# Side-chain swaps in a minibinder against a HEAT repeat protein

The target is a HEAT repeat domain-containing protein from Candidatus Micrarchaeota.

Target sequence: MSSAIGLKKDKLTAELKDADKRIKLARKGDYIALLKFIDNNSVSPEDKYSSILELLKITNSRQVGFRGLEYLISCINSKYSEEERMDRMRTMLKEIISQQLNSPMVRKAALAELETIG

Starting binder sequence: MLTKEEKKKIEVINFILRIGAHFLKLMIEEGESEDELKEFAKDVINFYKERGIKFSDLSERAKKILEEFKKLL

Backbone model:
Amino acid sequence: MSSAIGLKKDKLTAELKDADKRIKLARKGDYIALLKFIDNNSVSPEDKYSSILELLKITNSRQVGFRGLEYLISCINSKYSEEERMDRMRTMLKEIISQQLNSPMVRKAALAELETIG
Amino acid sequence: MLTKEEKKKIEVINFILRIGAHFLKLMIEEGESEDELKEFAKDVINFYKERGIKFSDLSERAKKILEEFKKLL
């Protein structure tokens, strides 16, 4: 009885470790895909912005989240005047926060920044 | 005196370092490993270095954030 329970716990622990490894590999693959997408000159800056904004609403990858936010912030900074940038930043952050998905780190980081800038 | 272009770059990096600090806090709260924290710190520090912005031109908050990331390495 206790020996069989111990073996079951060991197998579950190994399976959880394998699943964790696969999740980390998938997140790294998503990051590489984002970098390639950003570098794809066949995609307009406007399409890149909207696609990355939608990606940030669903990603569980902090690397994708950080790089995606950097891209969106750089676009806003490039496109809008000093007077308009903060409102555009707020709009972008609110749109990321609005999703009903698993608690992704990106949404929590976006909320923290929105609360910081007021 | 800083040009308009330099001021825009400084504004972006100040903002991004603040976002980086939010991510770092969340990574720590969720119990991410020291290796993951170091990898993220390297990414943030490299992002800053690639911009060629003087440390002295950063906001005081951004300076503190960057020093916190350097401590992880």

All structures and binding outcomes here are computed predictions, not measurements.

## 1. F23L, F40L and R61Y

Binder Phe23, on helix 1, nests among target Arg62, Gly65, Phe66, Leu69, Met105, Val106 and Ala109. Binder Phe40, on helix 2, meets target Phe66, and binder Arg61, on helix 3, grazes target Thr116. With these swaps in place, the binder is predicted to hold the target more loosely.

Leu23 keeps only target Phe66, Met105 and Ala109, Leu40 merely brushes target Arg62, and Tyr61 finds no lasting partner. The leucines probably fill less space than the rings did, though no swap is isolated.

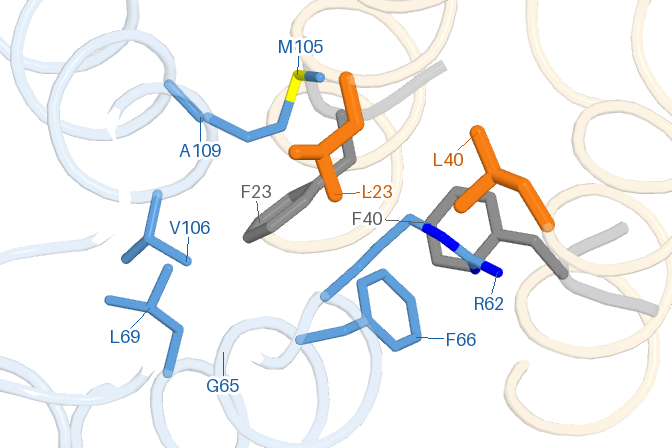
F23L and F40L near target Arg62, Phe66 and Met105, with old side chains gray, new ones orange and target residues blue. The close-ups each come from a single predicted structure, whose polar contacts are dashed; some don't hold up in repeat predictions, and the text doesn't count them.

## 2. I16F

Binder Ile16, on helix 1, lies against target Phe66, Glu70 and Ile73. The prediction for I16F is a large loss of binding.

The ring retains target Phe66 and Glu70 but misses Ile73, and binder Phe23 parts from target Gly65. A bulky, flat side chain may seat poorly here and nudge the helix.

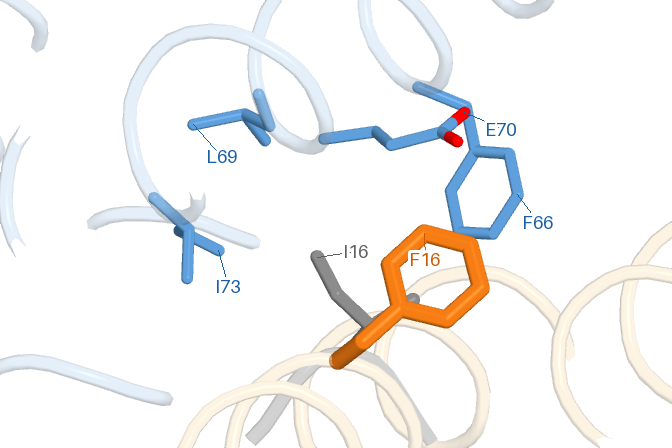
I16F beside target Phe66, Leu69, Glu70 and Ile73.

## 3. K8R, R18F and R51Y

Binder Lys8 sits near the like charge of target Arg85. Binder Arg18 forms a salt bridge with target Glu113 and touches Thr116, while binder Arg51 pairs with target Glu70. The mutant shows much poorer predicted binding.

It cannot be placed reliably on the target. Trading both salt-bridging arginines for neutral rings is a plausible cause.

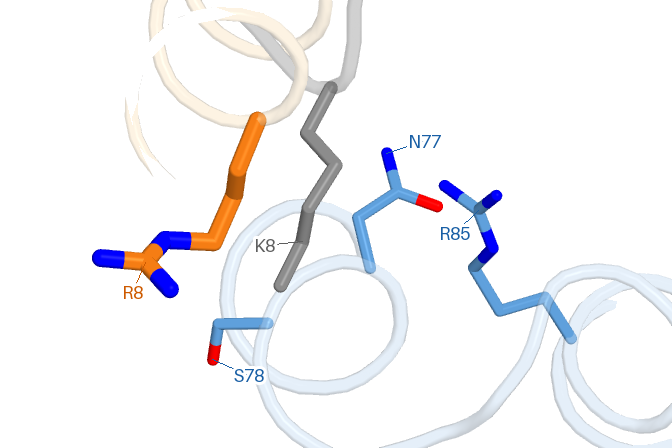
K8R beside target Asn77, Ser78 and Arg85.

## 4. I19S, E39L and F47Y

Binder Ile19 rests on target Glu113. On helix 2, binder Glu39 skims target Gln63, and binder Phe47 leans on target Glu70. In the model, these swaps seem to hurt binding badly.

No trustworthy arrangement emerges. A small, polar serine may weaken the hydrophobic face of helix 1, but the other swaps could contribute.

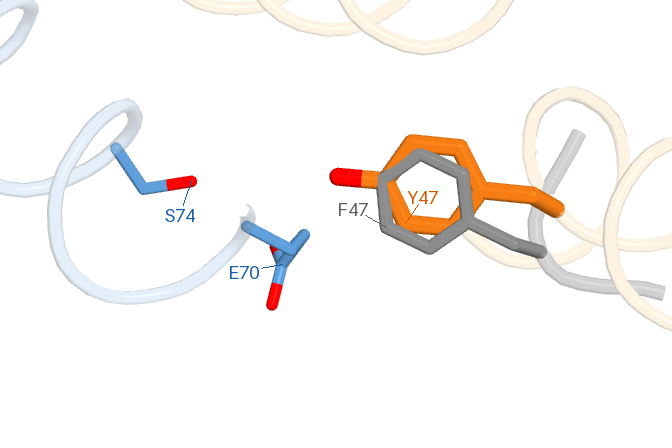
F47Y, laid onto the earlier design's pose, beside target Glu70 and Ser74.

## 5. R18E, F23K and E30Q

Binder Arg18 and Glu30 form salt bridges with target Glu113 and Lys108 respectively, and binder Phe23 fills the hollow around target Phe66 and Met105. If these swaps are made, predicted binding drops steeply.

The new contacts are uncertain. Lys23 would bring a charge into a largely nonpolar site, and Glu18 would face another glutamate, so either could be responsible.

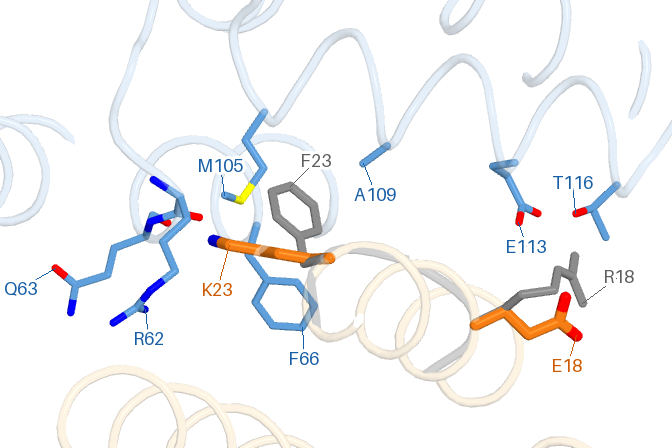
F23K and R18E, laid onto the earlier design's pose, near target Arg62, Phe66, Met105 and Glu113.

## 6. F15M

Binder Phe15, on helix 1, contacts target Ile73 and Met89. With F15M in place, the binder is expected to grip more tightly, and this mutant replaces the start as the best design so far.

Met15 keeps both partners and also reaches target Glu113. A flexible chain probably follows this surface better than a rigid ring. The salt bridge from binder Glu30 to target Lys108 disappears, suggesting that it is dispensable.

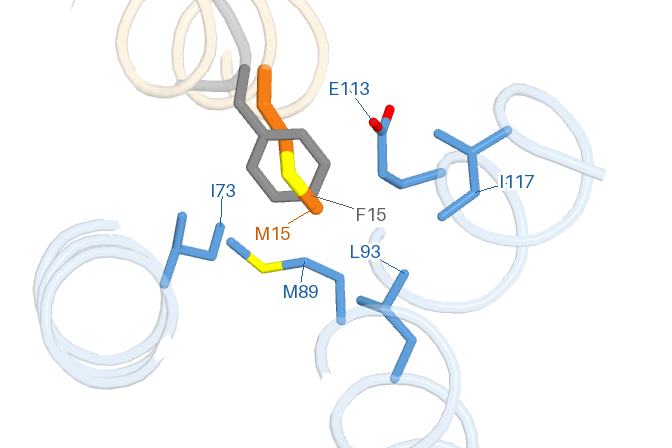
F15M among target Ile73, Met89, Leu93, Glu113 and Ile117.

## 7. M27Y

Binder Met27, late in helix 1, lies against target Arg62 and Met105. The computed verdict on M27Y is a large loss.

Tyr27 keeps target Arg62 but gives up Met105, while binder Arg18 shifts its packing from target Glu113 to Thr116. The stiff ring apparently cannot fit where methionine does.

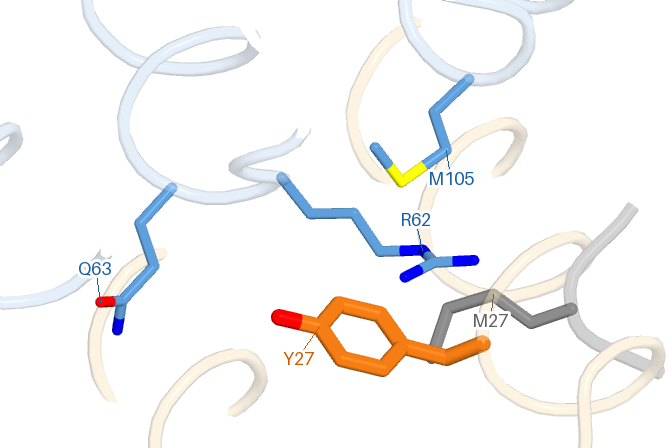
M27Y beside target Arg62, Gln63 and Met105.

## 8. E11R, D43A and F47L

Binder Glu11 pairs with target Arg85, close to target Glu82. Binder Asp43 grazes target Gln63 and Arg67, and binder Phe47 covers target Glu70. This mutant shows far weaker modelled binding.

Arg11 now confronts target Arg85, Ala43 brushes target Tyr31, and Leu47 contacts target Phe66, Arg67 and Glu70. Turning a salt bridge into a repulsion may outweigh the broader packing and a new hydrogen bond from binder Arg51 to target Ser74.

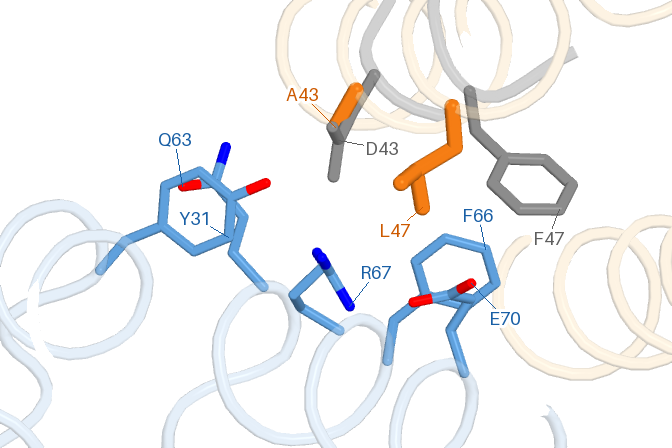
F47L and D43A near target Tyr31, Phe66, Arg67 and Glu70.

## 9. E36Y

Binder Glu36, on helix 2, makes a salt bridge with target Arg62. E36Y seems not to matter for predicted binding, and it is not kept.

Tyr36 lies against the same arginine, so ring packing may compensate for the lost charge pair.

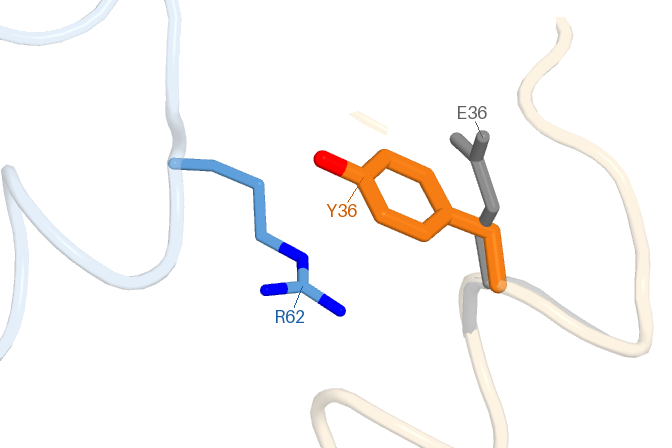
E36Y beside target Arg62.

## 10. K8T, F23E and F47M

Binder Lys8 touches target Asn77, binder Phe23 occupies the hollow lined by target Phe66, Leu69 and Met105, and binder Phe47 meets target Glu70. Making these swaps sends computed binding sharply down.

The mutant has no dependable placement. The cost of burying the charge of Glu23 is the likeliest explanation, in line with the mutant that carries lysine there.

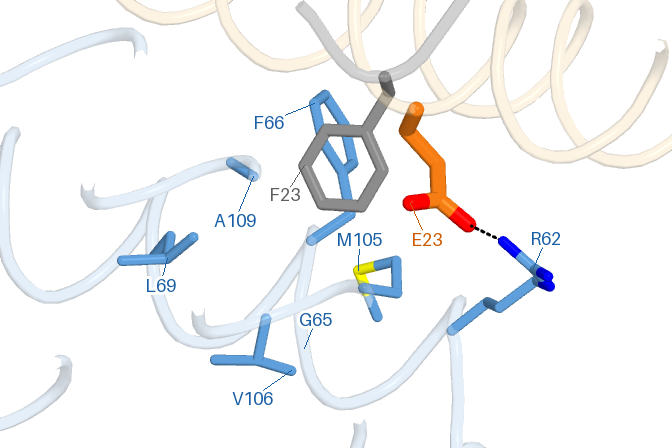
F23E among target Arg62, Phe66, Leu69, Met105 and Ala109.

## 11. I16F with Met15 present

In the best design so far, binder Ile16 still contacts target Phe66, Glu70 and Ile73. Once I16F is introduced, the binder is predicted to bind far more loosely.

Phe16 retains only target Glu70. The same result in both backgrounds suggests that this site needs a particular shape as well as hydrophobicity.

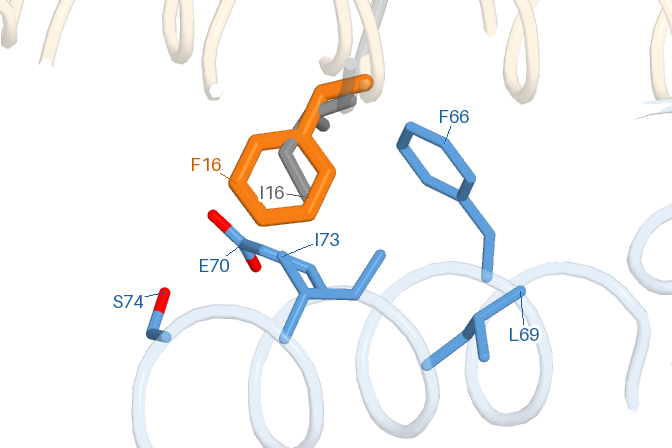
I16F near target Phe66, Glu70, Ile73 and Ser74.

## 12. K8R, I19L and D43E

Binder Lys8 rests on target Asn77, binder Ile19 touches target Phe66 and Glu113, and binder Asp43 scarcely reaches target Gln63 and Arg67. The prediction is a gain in binding, so all three swaps join F15M in the best design so far.

Arg8 hydrogen-bonds to the backbone of target Asn77 and Tyr80, despite remaining near Arg85. Leu19 settles on target Phe66 and Leu69. Glu43 hydrogen-bonds to target Tyr31, pairs with Arg62 and touches Phe66. Elsewhere, binder Glu11 gains a hydrogen bond to target Asn77, while binder Glu32 loses its bridge to target Arg62 and binder Met15 leaves target Glu113. Longer polar reach and better nonpolar fit may both help, but the credit cannot be divided.

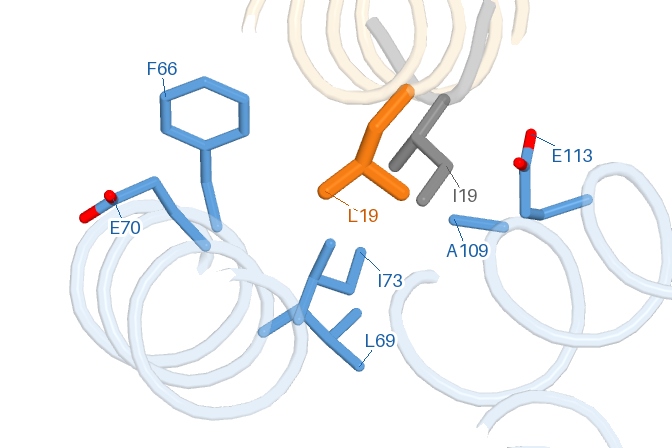
I19L among target Phe66, Leu69, Ile73 and Glu113.

## 13. L19P, E30F and E36L

Binder Leu19 contacts target Phe66 and Leu69. Binder Glu30 just skims target Met105, as binder Glu36 does target Lys24 and Arg62. These swaps seem to harm predicted binding severely.

No convincing complex forms. Proline lacks the backbone hydrogen that a helix needs, so it probably distorts helix 1 in the middle of the binding face.

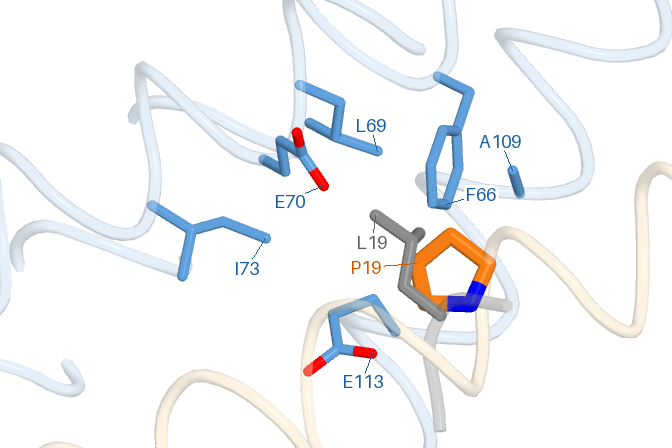
L19P near target Phe66, Leu69, Ile73 and Glu113.

## 14. S56E

Binder Ser56 lies in a loop and has no persistent contact with the target. If it becomes glutamate, expected binding goes down.

Glu56 has no steady partner either, and the contacts do not explain the loss.

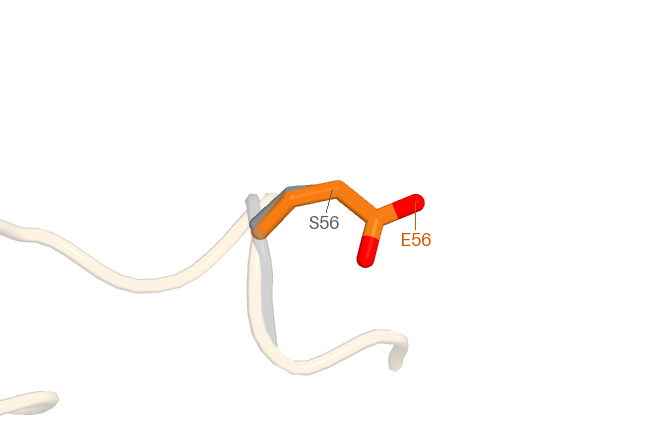
S56E, with no target residue near enough to draw.

## 15. R18K, E30L and E43R

Binder Arg18 engages target Glu113 and Thr116, binder Glu30 grazes target Met105, and binder Glu43 links target Tyr31, Arg62 and Phe66. With these swaps, the modelled hold on the target is much looser.

The binder's position is unresolved. Arg43 would put a positive charge beside target Arg62, a likely penalty, though the shorter Lys18 could also matter.

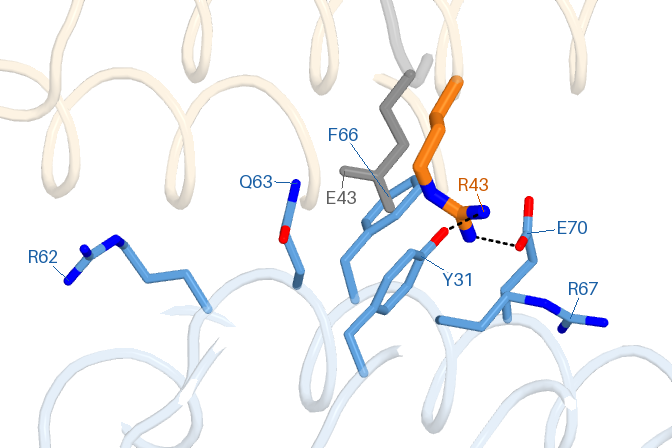
E43R near target Tyr31, Arg62, Phe66 and Arg67.

## 16. R8E, M15N and L19F

Binder Arg8 bonds to the backbone of target Asn77 and Tyr80, binder Met15 touches target Ile73 and Met89, and binder Leu19 meets target Phe66 and Leu69. The computed result is a heavy loss of binding.

Glu8 trades the backbone bonds for a salt bridge with target Arg85. Asn15 keeps its nonpolar neighbours, and Phe19 leaves target Phe66 to spread over Leu69, Ile73, Leu93, Ala109 and Glu113. Binder Ile16 loses target Ile73. A buried amide and a crowding ring may cost more than the new contacts return.

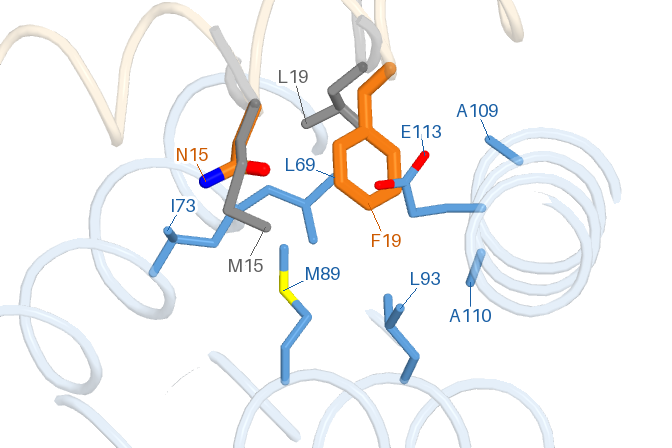
L19F and M15N among target Leu69, Ile73, Met89, Leu93 and Glu113.

## 17. V12K, L19H and G20F

Along helix 1, binder Val12 touches target Asn77, binder Leu19 lies on target Phe66 and Leu69, and binder Gly20 lightly meets target Phe66. The mutant shows far poorer computed binding.

Its geometry is too uncertain to assign contacts. His19 adds polarity to a hydrophobic patch, and Phe20 may need room that is unavailable.

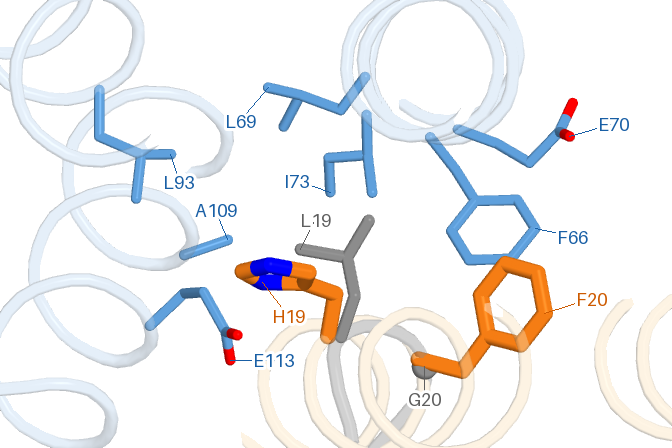
L19H and G20F, laid onto the earlier design's pose, near target Phe66, Leu69, Glu70 and Ile73.

## 18. L19W, M27Q and F40M

Binder Leu19 contacts target Phe66 and Leu69, binder Met27 contacts target Arg62 and Met105, and binder Phe40 spans target Arg62 and Phe66. By prediction, this combination seems to damage binding greatly.

No reliable binding mode appears. Tryptophan may be too large for its site, while the other swaps could erode the packing around target Arg62.

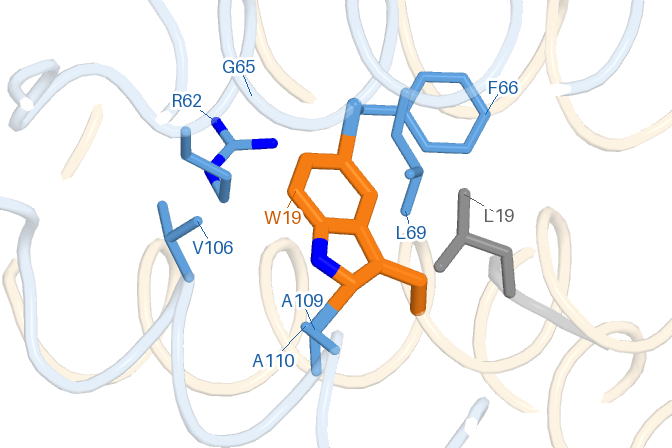
L19W near target Phe66, Leu69, Val106 and Ala109.

## 19. I16Q, G20K and E32Q

Binder Ile16 sits against target Phe66, Glu70 and Ile73. Binder Gly20 brushes target Phe66, and binder Glu32, in a loop, brushes target Met105. When these swaps are made, predicted binding falls a long way.

Lys20 forms a salt bridge with target Glu70 and Gln32 hydrogen-bonds to target Arg62, but Gln16 only grazes target Glu70. Binder Arg8 and Glu11 also lose their hydrogen bonds. The new polar links apparently cannot replace those bonds and the isoleucine's packing.

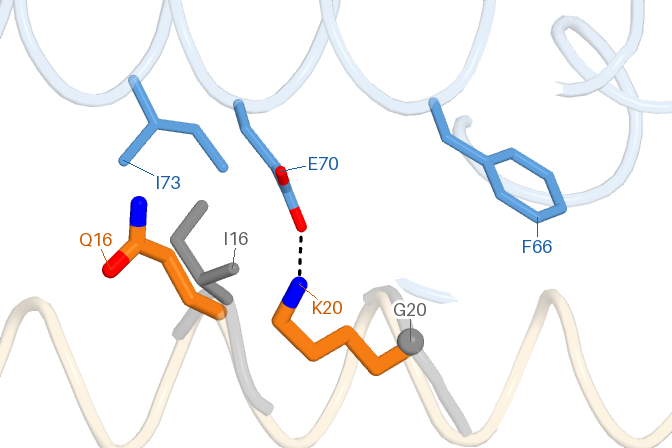
I16Q and G20K beside target Phe66, Glu70 and Ile73.

## What this target wants from a binder

The best design overall is mutant 12, which carries K8R, F15M, I19L and D43E and is predicted to bind far better than the start.

Final sequence: MLTKEEKRKIEVINMILRLGAHFLKLMIEEGESEDELKEFAKEVINFYKERGIKFSDLSERAKKILEEFKKLL

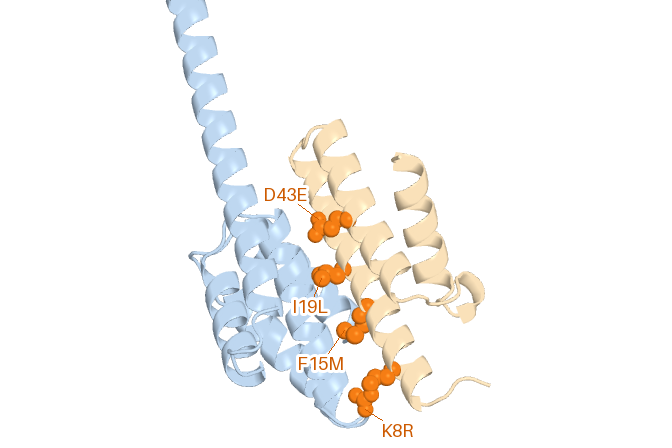
The final complex, with the target pale blue, the binder pale orange and the K8R, F15M, I19L and D43E side chains as orange spheres.

The predictions favor a closely fitted hydrophobic face on binder helix 1, set against target Phe66, Leu69, Ile73, Met89, Met105 and Ala109. Single swaps support flexible Met15 and Met27 and branched Ile16 over the aromatic alternatives tried. Combined swaps suggest, less firmly, keeping binder Leu19 and the rings of Phe23 and Phe40.

Around this core, the favored design uses long polar side chains. Binder Arg8 reaches the target backbone, and binder Glu11, Arg18, Glu43 and Arg51 pair with target Arg85, Glu113, Arg62 and Glu70 respectively. The salt bridges from binder Glu30, Glu32 and Glu36 appear expendable.

The predictions argue against rings at binder positions 15, 16 and 27, and against glutamate at 56. On the evidence of combined swaps, they also disfavor charge at 23, polar, aromatic or helix-breaking residues at 19, and charge reversals at 11, 18 and 43. Added contacts are not expected to help when they come at the expense of the core's fit.